The target is a bacterial DUF4325 domain-containing protein, or possibly one domain of it.

Target sequence: MKVELKKFGEILTSRPSGREAGLTIKAYFKPKPGDRIELDFTGVLAMGPSWLDEVLTALRSEYGKERVICLPSENASVSESLGIIEQQPGQQS

Starting binder, an 86-residue minibinder: NIFSKKFIKLLNLFIIFMSKAFRSGGISDKEFEKKYKDYIKMLKDLVKKETKDPKIIKEENEAIGDLADDYEFLKEKIKERKKKLQ

The two are predicted to dock like this:
Amino acid sequence: MKVELKKFGEILTSRPSGREAGLTIKAYFKPKPGDRIELDFTGVLAMGPSWLDEVLTALRSEYGKERVICLPSENASVSESLGIIEQQPGQQS
Amino acid sequence: NIFSKKFIKLLNLFIIFMSKAFRSGGISDKEFEKKYKDYIKMLKDLVKKETKDPKIIKEENEAIGDLADDYEFLKEKIKERKKKLQ
Repeated sequence: MKVELKKFGEILTSRPSGREAGLTIKAYFKPKPGDRIELDFTGVLAMGPSWLDEVLTALRSEYGKERVICLPSENASVSESLGIIEQQPGQQS
Repeated sequence: NIFSKKFIKLLNLFIIFMSKAFRSGGISDKEFEKKYKDYIKMLKDLVKKETKDPKIIKEENEAIGDLADDYEFLKEKIKERKKKLQ
């Protein structure tokens, strides 16, 4: 299942809007058991780590960490936000 | 897309800078807050200087205000990292 995040806006910032996106994905897209949930950042112009944190926390708590996959992005703020959430850079070294 | 190219570019630079400052680990809380405030000022100045449509001005100011969530998120992550190093 591919979820186009640009449908929630081209500028993806704020926790409230991230929380709403997470609720919409769960309620409207209704991923089936065993489905991979692939987040597609195509068309997103800017994204903050707080927005991404809300969405990933909601989806991963509901469907499990391994089923929620972030597809690669060429957008620098998307890539940086992903790096913050998926890795804990500098803390382990 | 209702936002200008310059606004989008500066918004991205804000997010990139704040994220990289967090990862470097060398920034003090005071420096981090100053940089956040500097970027907010630059964004507000850009809107004031270059955007004429009141409807778009409103949207730009809302997007600027939303960046407080990213600032608070990264500030919390800096605190978490400092605790692990102690």

The site on the target spans loop residues, including Ile11, Thr13 and Leu45, and helical stretches around Pro49 and from Ala76 to Ile84. The binder meets it mainly with helices 1 and 3. All structures and binding effects here come from computation rather than measurement. Every mutation is in the binder, and each step is compared with the parent sequence, the best design up to that point.

Q: Arg23, in helix 1, forms a salt bridge with target Glu80, while Arg81, in helix 3, has no steady partner. What does p.Arg23Ile + p.Arg81Gln do?

A: The pair is predicted to be tolerated, without benefit, so the parent sequence stays. Ile23 only grazes target Glu80 and Gln87. Binder Lys20 takes up a salt bridge with Glu80, which may offset the loss.

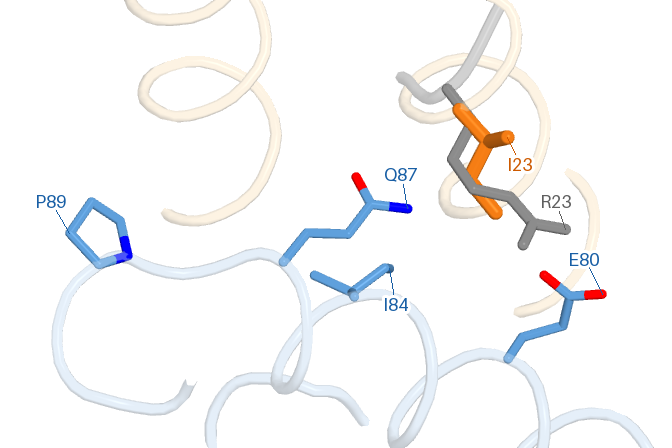
p.Arg23Ile near target Glu80 and Gln87, with the old side chain gray, the new one orange and target residues blue. The close-ups each come from a single predicted structure, whose polar contacts are dashed; the discussion ignores those that don't recur across predictions.

Q: In helix 1, Ile15 rests against target Gly48 and Ser77, and Ile16 against Ala76 and Glu80. How does p.Ile15Met + p.Ile16Trp fare?

A: The modelled interaction is about the same, and neither mutation is kept. Met15 has the same partners, while Trp16 holds target Glu80 but leaves Ala76. The extra bulk seems to find no additional surface.

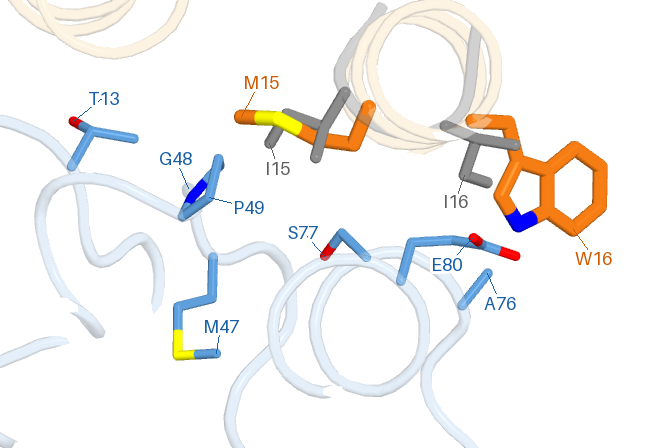
p.Ile15Met + p.Ile16Trp beside target Gly48, Ala76, Ser77 and Glu80.

Q: Leu74, in helix 3, touches target Pro49 and Ile84. What follows from p.Leu74Val?

A: The modelled interaction gets stronger, and Val74 enters the parent sequence. Valine touches only target Ile84. Binder Ser19 gains a hydrogen bond to target Glu80 and binder Leu67 reaches target Thr13, though some helix 1 contacts lapse. A shorter side chain may let the helices settle differently.

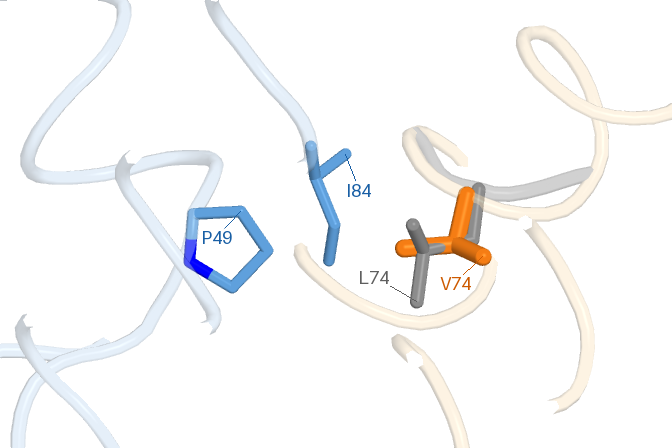
p.Leu74Val with target Pro49 and Ile84.

Q: Phe3, in the binder's opening loop, lies against target Ile11. What about p.Phe3Leu?

A: It is computed to be neutral and is set aside. Leu3 still meets target Ile11, although binder Leu11 no longer does. A nonaromatic hydrophobic group apparently serves this contact too.

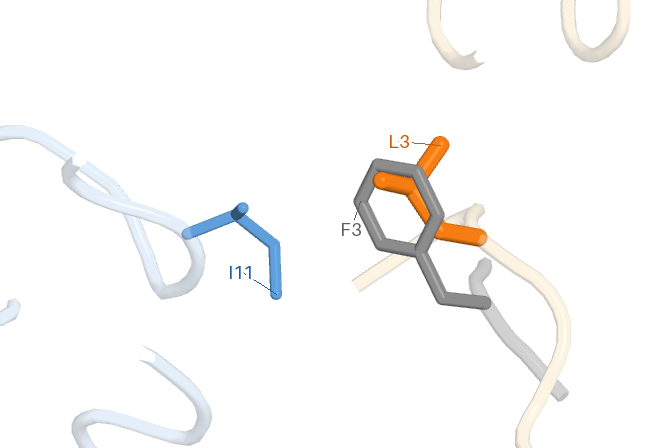
p.Phe3Leu beside target Ile11.

Q: Ile8, in helix 1, contacts target Leu45. How does p.Ile8Val compare?

A: Predicted binding holds level, so Ile8 stays. Valine still reaches Leu45, and binder Phe7 picks up target Ile11, suggesting that the removed carbon is dispensable.

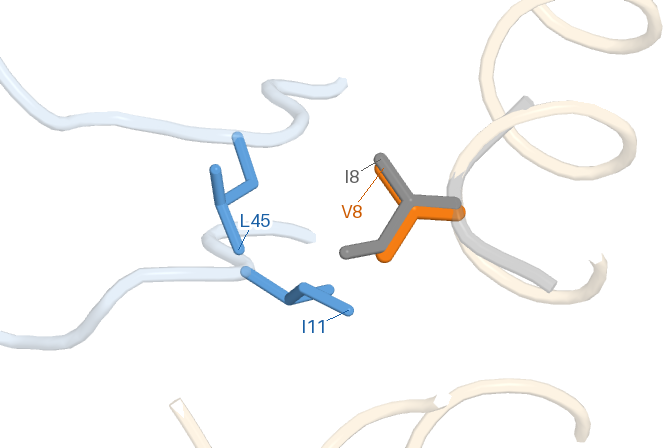
p.Ile8Val with target Ile11 and Leu45.

Q: Ser19, in helix 1, sits against target Glu80 and Ile84 and hydrogen-bonds to the former. What happens with p.Ser19Ala?

A: It is predicted to be tolerated but is not adopted. Alanine keeps both neighbors without the hydrogen bond, and binder Asn12 regains contact with target Ala46. That bond may be worth little, perhaps because water competes for it.

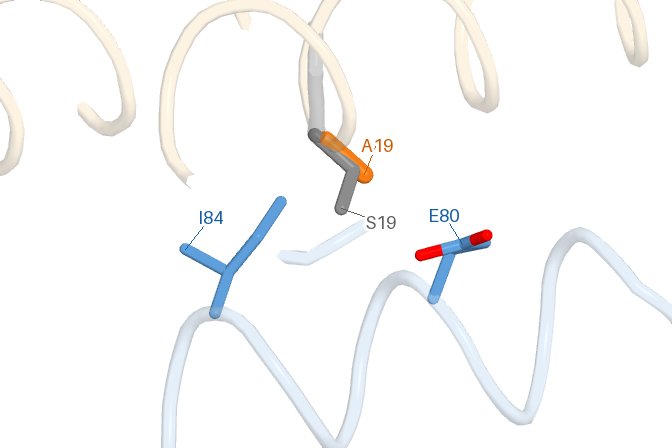
p.Ser19Ala near target Glu80 and Ile84.

Q: Arg81, in helix 3, now leans on target Pro89. What is the effect of p.Arg81Leu?

A: The modelled interaction hardly moves, and Arg81 remains. Leucine makes no lasting target contact, so the touch on Pro89 probably contributes little.

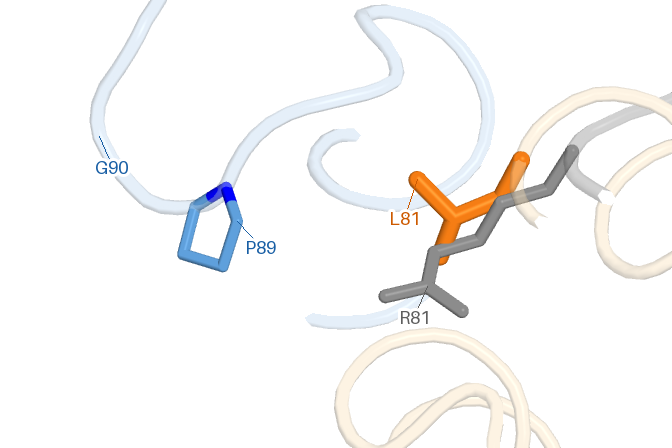
p.Arg81Leu near target Pro89 and Gly90.

Q: In helix 3, Ala63 brushes target Ile11 and Thr13, and Asp66 lies against Thr13 and Ser14. What comes of p.Ala63Val + p.Asp66Leu?

A: The pair is computed to be neutral and is dropped. Val63 remains peripheral, Leu66 keeps only target Ser14, and binder Val74 loses target Ile84. This polar stretch may offer hydrophobic groups little to bury against.

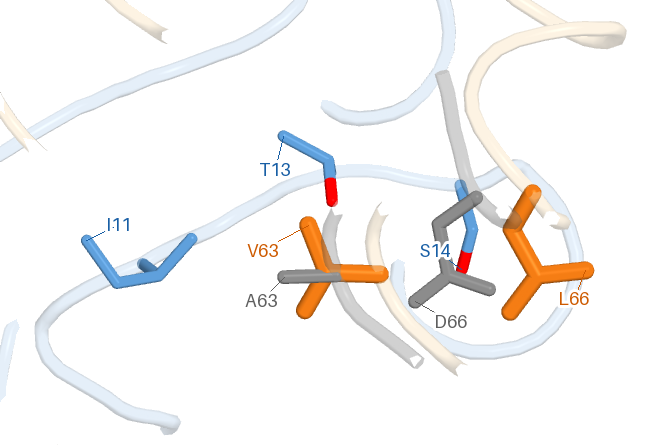
p.Ala63Val + p.Asp66Leu beside target Ile11, Thr13 and Ser14.

Q: Ile15, in helix 1, now touches just target Ser77. What does p.Ile15Met do alone?

A: Predicted binding is essentially unchanged, so the parent sequence stands. Methionine adds target Met47 and Gly48, while binder Val74 slips off target Ile84. The gains and the loss may cancel.

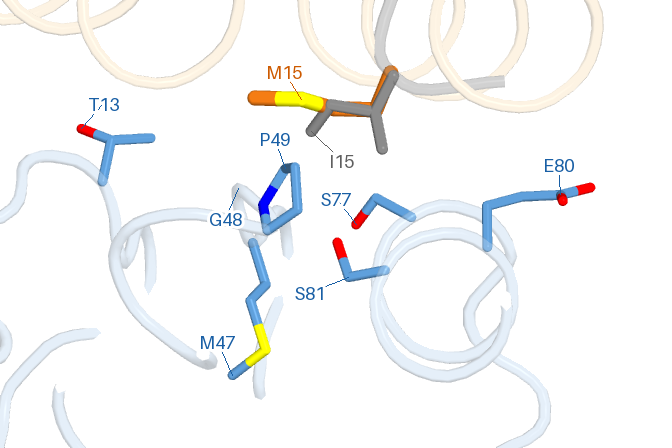
p.Ile15Met with target Met47, Gly48 and Ser77.

Q: Arg23 pairs with target Glu80, and Asp66 contacts target Thr13 and Ser14. How does p.Arg23Leu + p.Asp66Phe turn out?

A: Together they are predicted to be tolerated, and neither is retained. Leu23 has no steady partner, and Phe66 trades target Thr13 for Pro16. The salt bridge looks dispensable, though one mutation could mask the other.

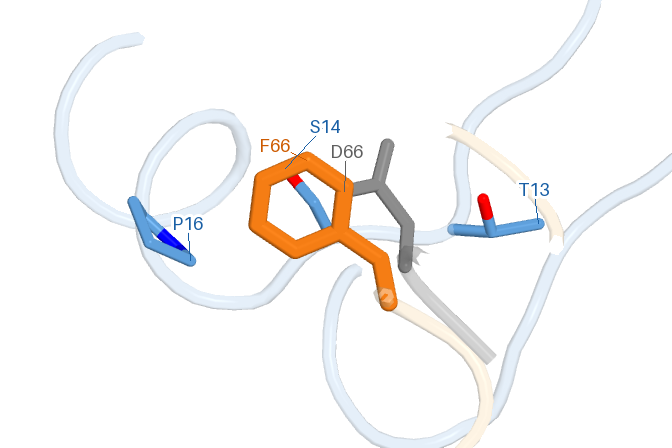
p.Asp66Phe near target Thr13, Ser14 and Pro16.

Q: Binder Leu11, in helix 1, meets target Ile11 and Ala46. What about p.Leu11Phe?

A: The computed effect is negligible, and leucine stays. The ring keeps both partners and adds target Thr13, which binder Leu67 gives up, so one contact may simply replace another.

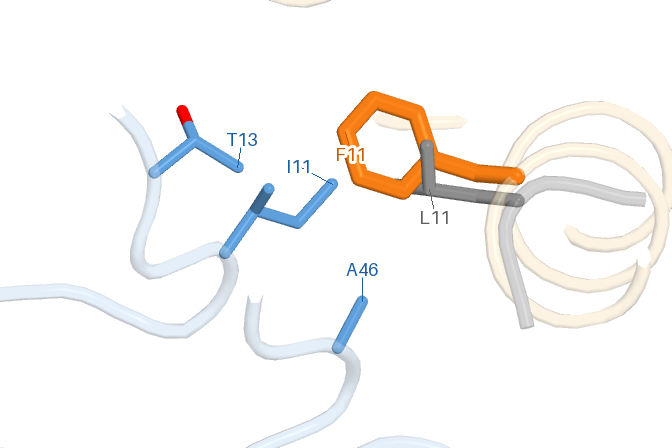
p.Leu11Phe with target Ile11, Thr13 and Ala46.

Q: Ile2, in the opening loop, makes no consistent target contact. What does p.Ile2Tyr do?

A: It is predicted to stabilize the complex and joins the parent sequence. Tyr2 has no steady partner either. Elsewhere, binder Phe7 meets target Ile11, binder Asp66 hydrogen-bonds to target Thr13, and binder Asn1 leaves target Leu45. These indirect shifts do not clearly explain the gain.

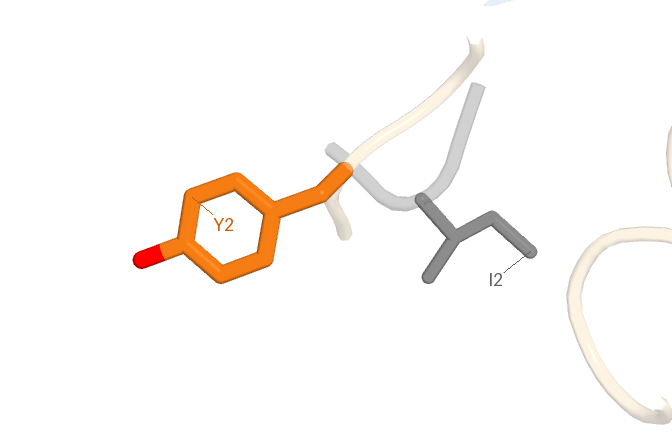
p.Ile2Tyr, with no target residue near enough to draw.

Q: Next door, Phe3 still rests on target Ile11. How does p.Phe3Tyr fare?

A: The modelled interaction stays level, and the parent sequence is unchanged. Tyr3 keeps that contact, while binder Phe7 and Leu11 lose theirs with the same residue. The hydroxyl appears to add nothing by itself.

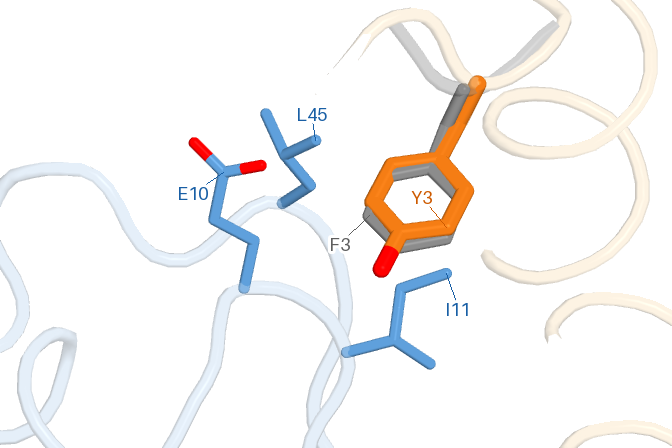
p.Phe3Tyr beside target Glu10, Ile11 and Leu45.

Q: With Phe3 on target Ile11 and Arg23 bridging to target Glu80, what follows from p.Phe3Tyr + p.Arg23Phe?

A: The pair is predicted to be advantageous, and both are carried forward. Tyr3 touches target Ile11 and Leu45, and Phe23 lies across target Gly83, Gln87, Gln88 and Pro89, although some packing elsewhere is lost. Since p.Phe3Tyr alone is neutral, Phe23 probably supplies the gain, possibly with help from Tyr3. A flat ring plausibly suits the backbone exposed at a glycine and the nonpolar face of a proline.

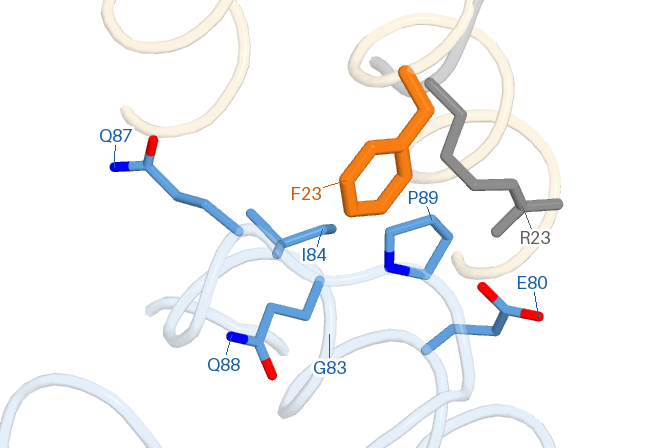
p.Arg23Phe with target Glu80, Gly83, Gln87, Gln88 and Pro89.

Q: Phe22, in helix 1, contacts target Ile84 and Gln87. What happens with p.Phe22Tyr?

A: It is computed to be neutral, so Phe22 stays. Tyrosine keeps Ile84 and loses Gln87, suggesting that either ring provides the packing that matters.

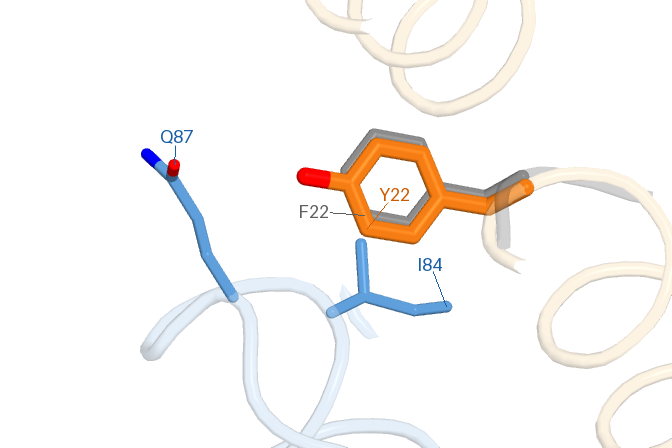
p.Phe22Tyr near target Ile84 and Gln87.

Q: Phe22 touches target Ile84 and Gln87, and Phe23 covers target Gly83 and Gln87 through Pro89. What does p.Phe22Tyr + p.Phe23Arg do?

A: The modelled interaction gets weaker, and the pair is rejected. Tyr22 keeps both partners, while Arg23 abandons its patch for the salt bridge with target Glu80. As p.Phe22Tyr alone is neutral, losing the ring at position 23 is the likely cause.

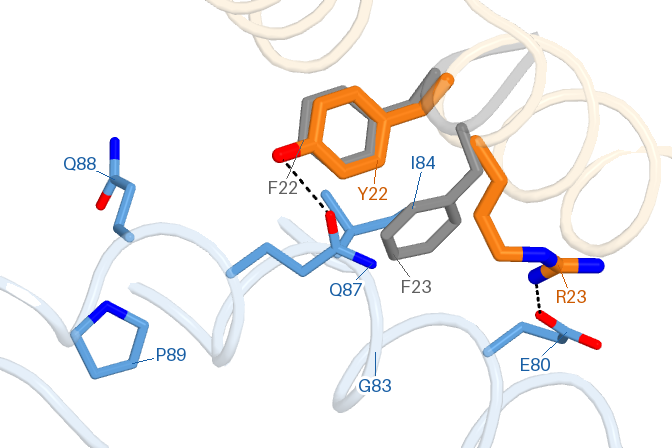
p.Phe22Tyr + p.Phe23Arg with target Glu80, Gly83, Ile84, Gln87 and Pro89.

The best design overall carries p.Ile2Tyr + p.Phe3Tyr + p.Arg23Phe + p.Leu74Val. Its interface is confidently predicted, and its modelled interaction is far stronger than the starting binder's.

Final sequence: NYYSKKFIKLLNLFIIFMSKAFFSGGISDKEFEKKYKDYIKMLKDLVKKETKDPKIIKEENEAIGDLADDYEFVKEKIKERKKKLQ

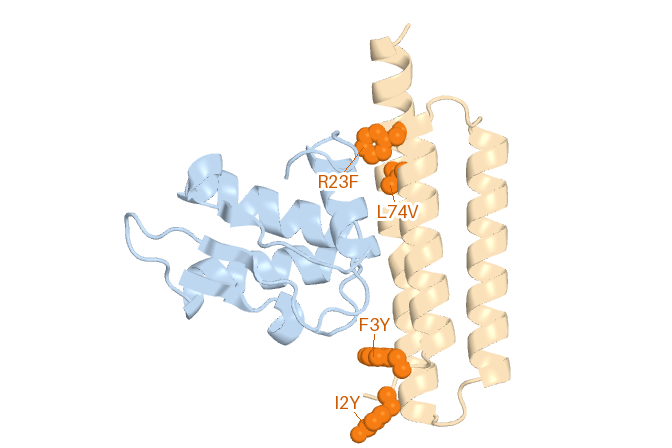
The final complex, with the target pale blue, the binder pale orange and side chains that differ from the start as orange spheres.

Against this target, the predictions favor phenylalanine at binder position 23, covering the target patch around Gly83 and Pro89. They also favor a compact valine at 74 and, for unclear reasons, tyrosine at 2.

The rest of the modelled interface combines hydrophobic packing with hydrogen bonds. Binder positions 3 and 8 cover target Ile11 and Leu45 and accept more than one hydrophobic side chain. Aromatic rings at binder positions 22 and 73 meet target Ile84 and Pro49, respectively. Binder Asn12 hydrogen-bonds to target Ser77 and the Leu45 backbone, Asp69 to the target's Arg15 backbone, and Asp70 to target Ser50. Positions 12, 69, 70 and 73 are never varied, so their importance is inferred from contacts alone.

The predictions argue against trading the ring at 23 for arginine, even with its salt bridge. They also show no reward for the larger or more hydrophobic side chains tried at binder positions 11, 16, 63 and 66.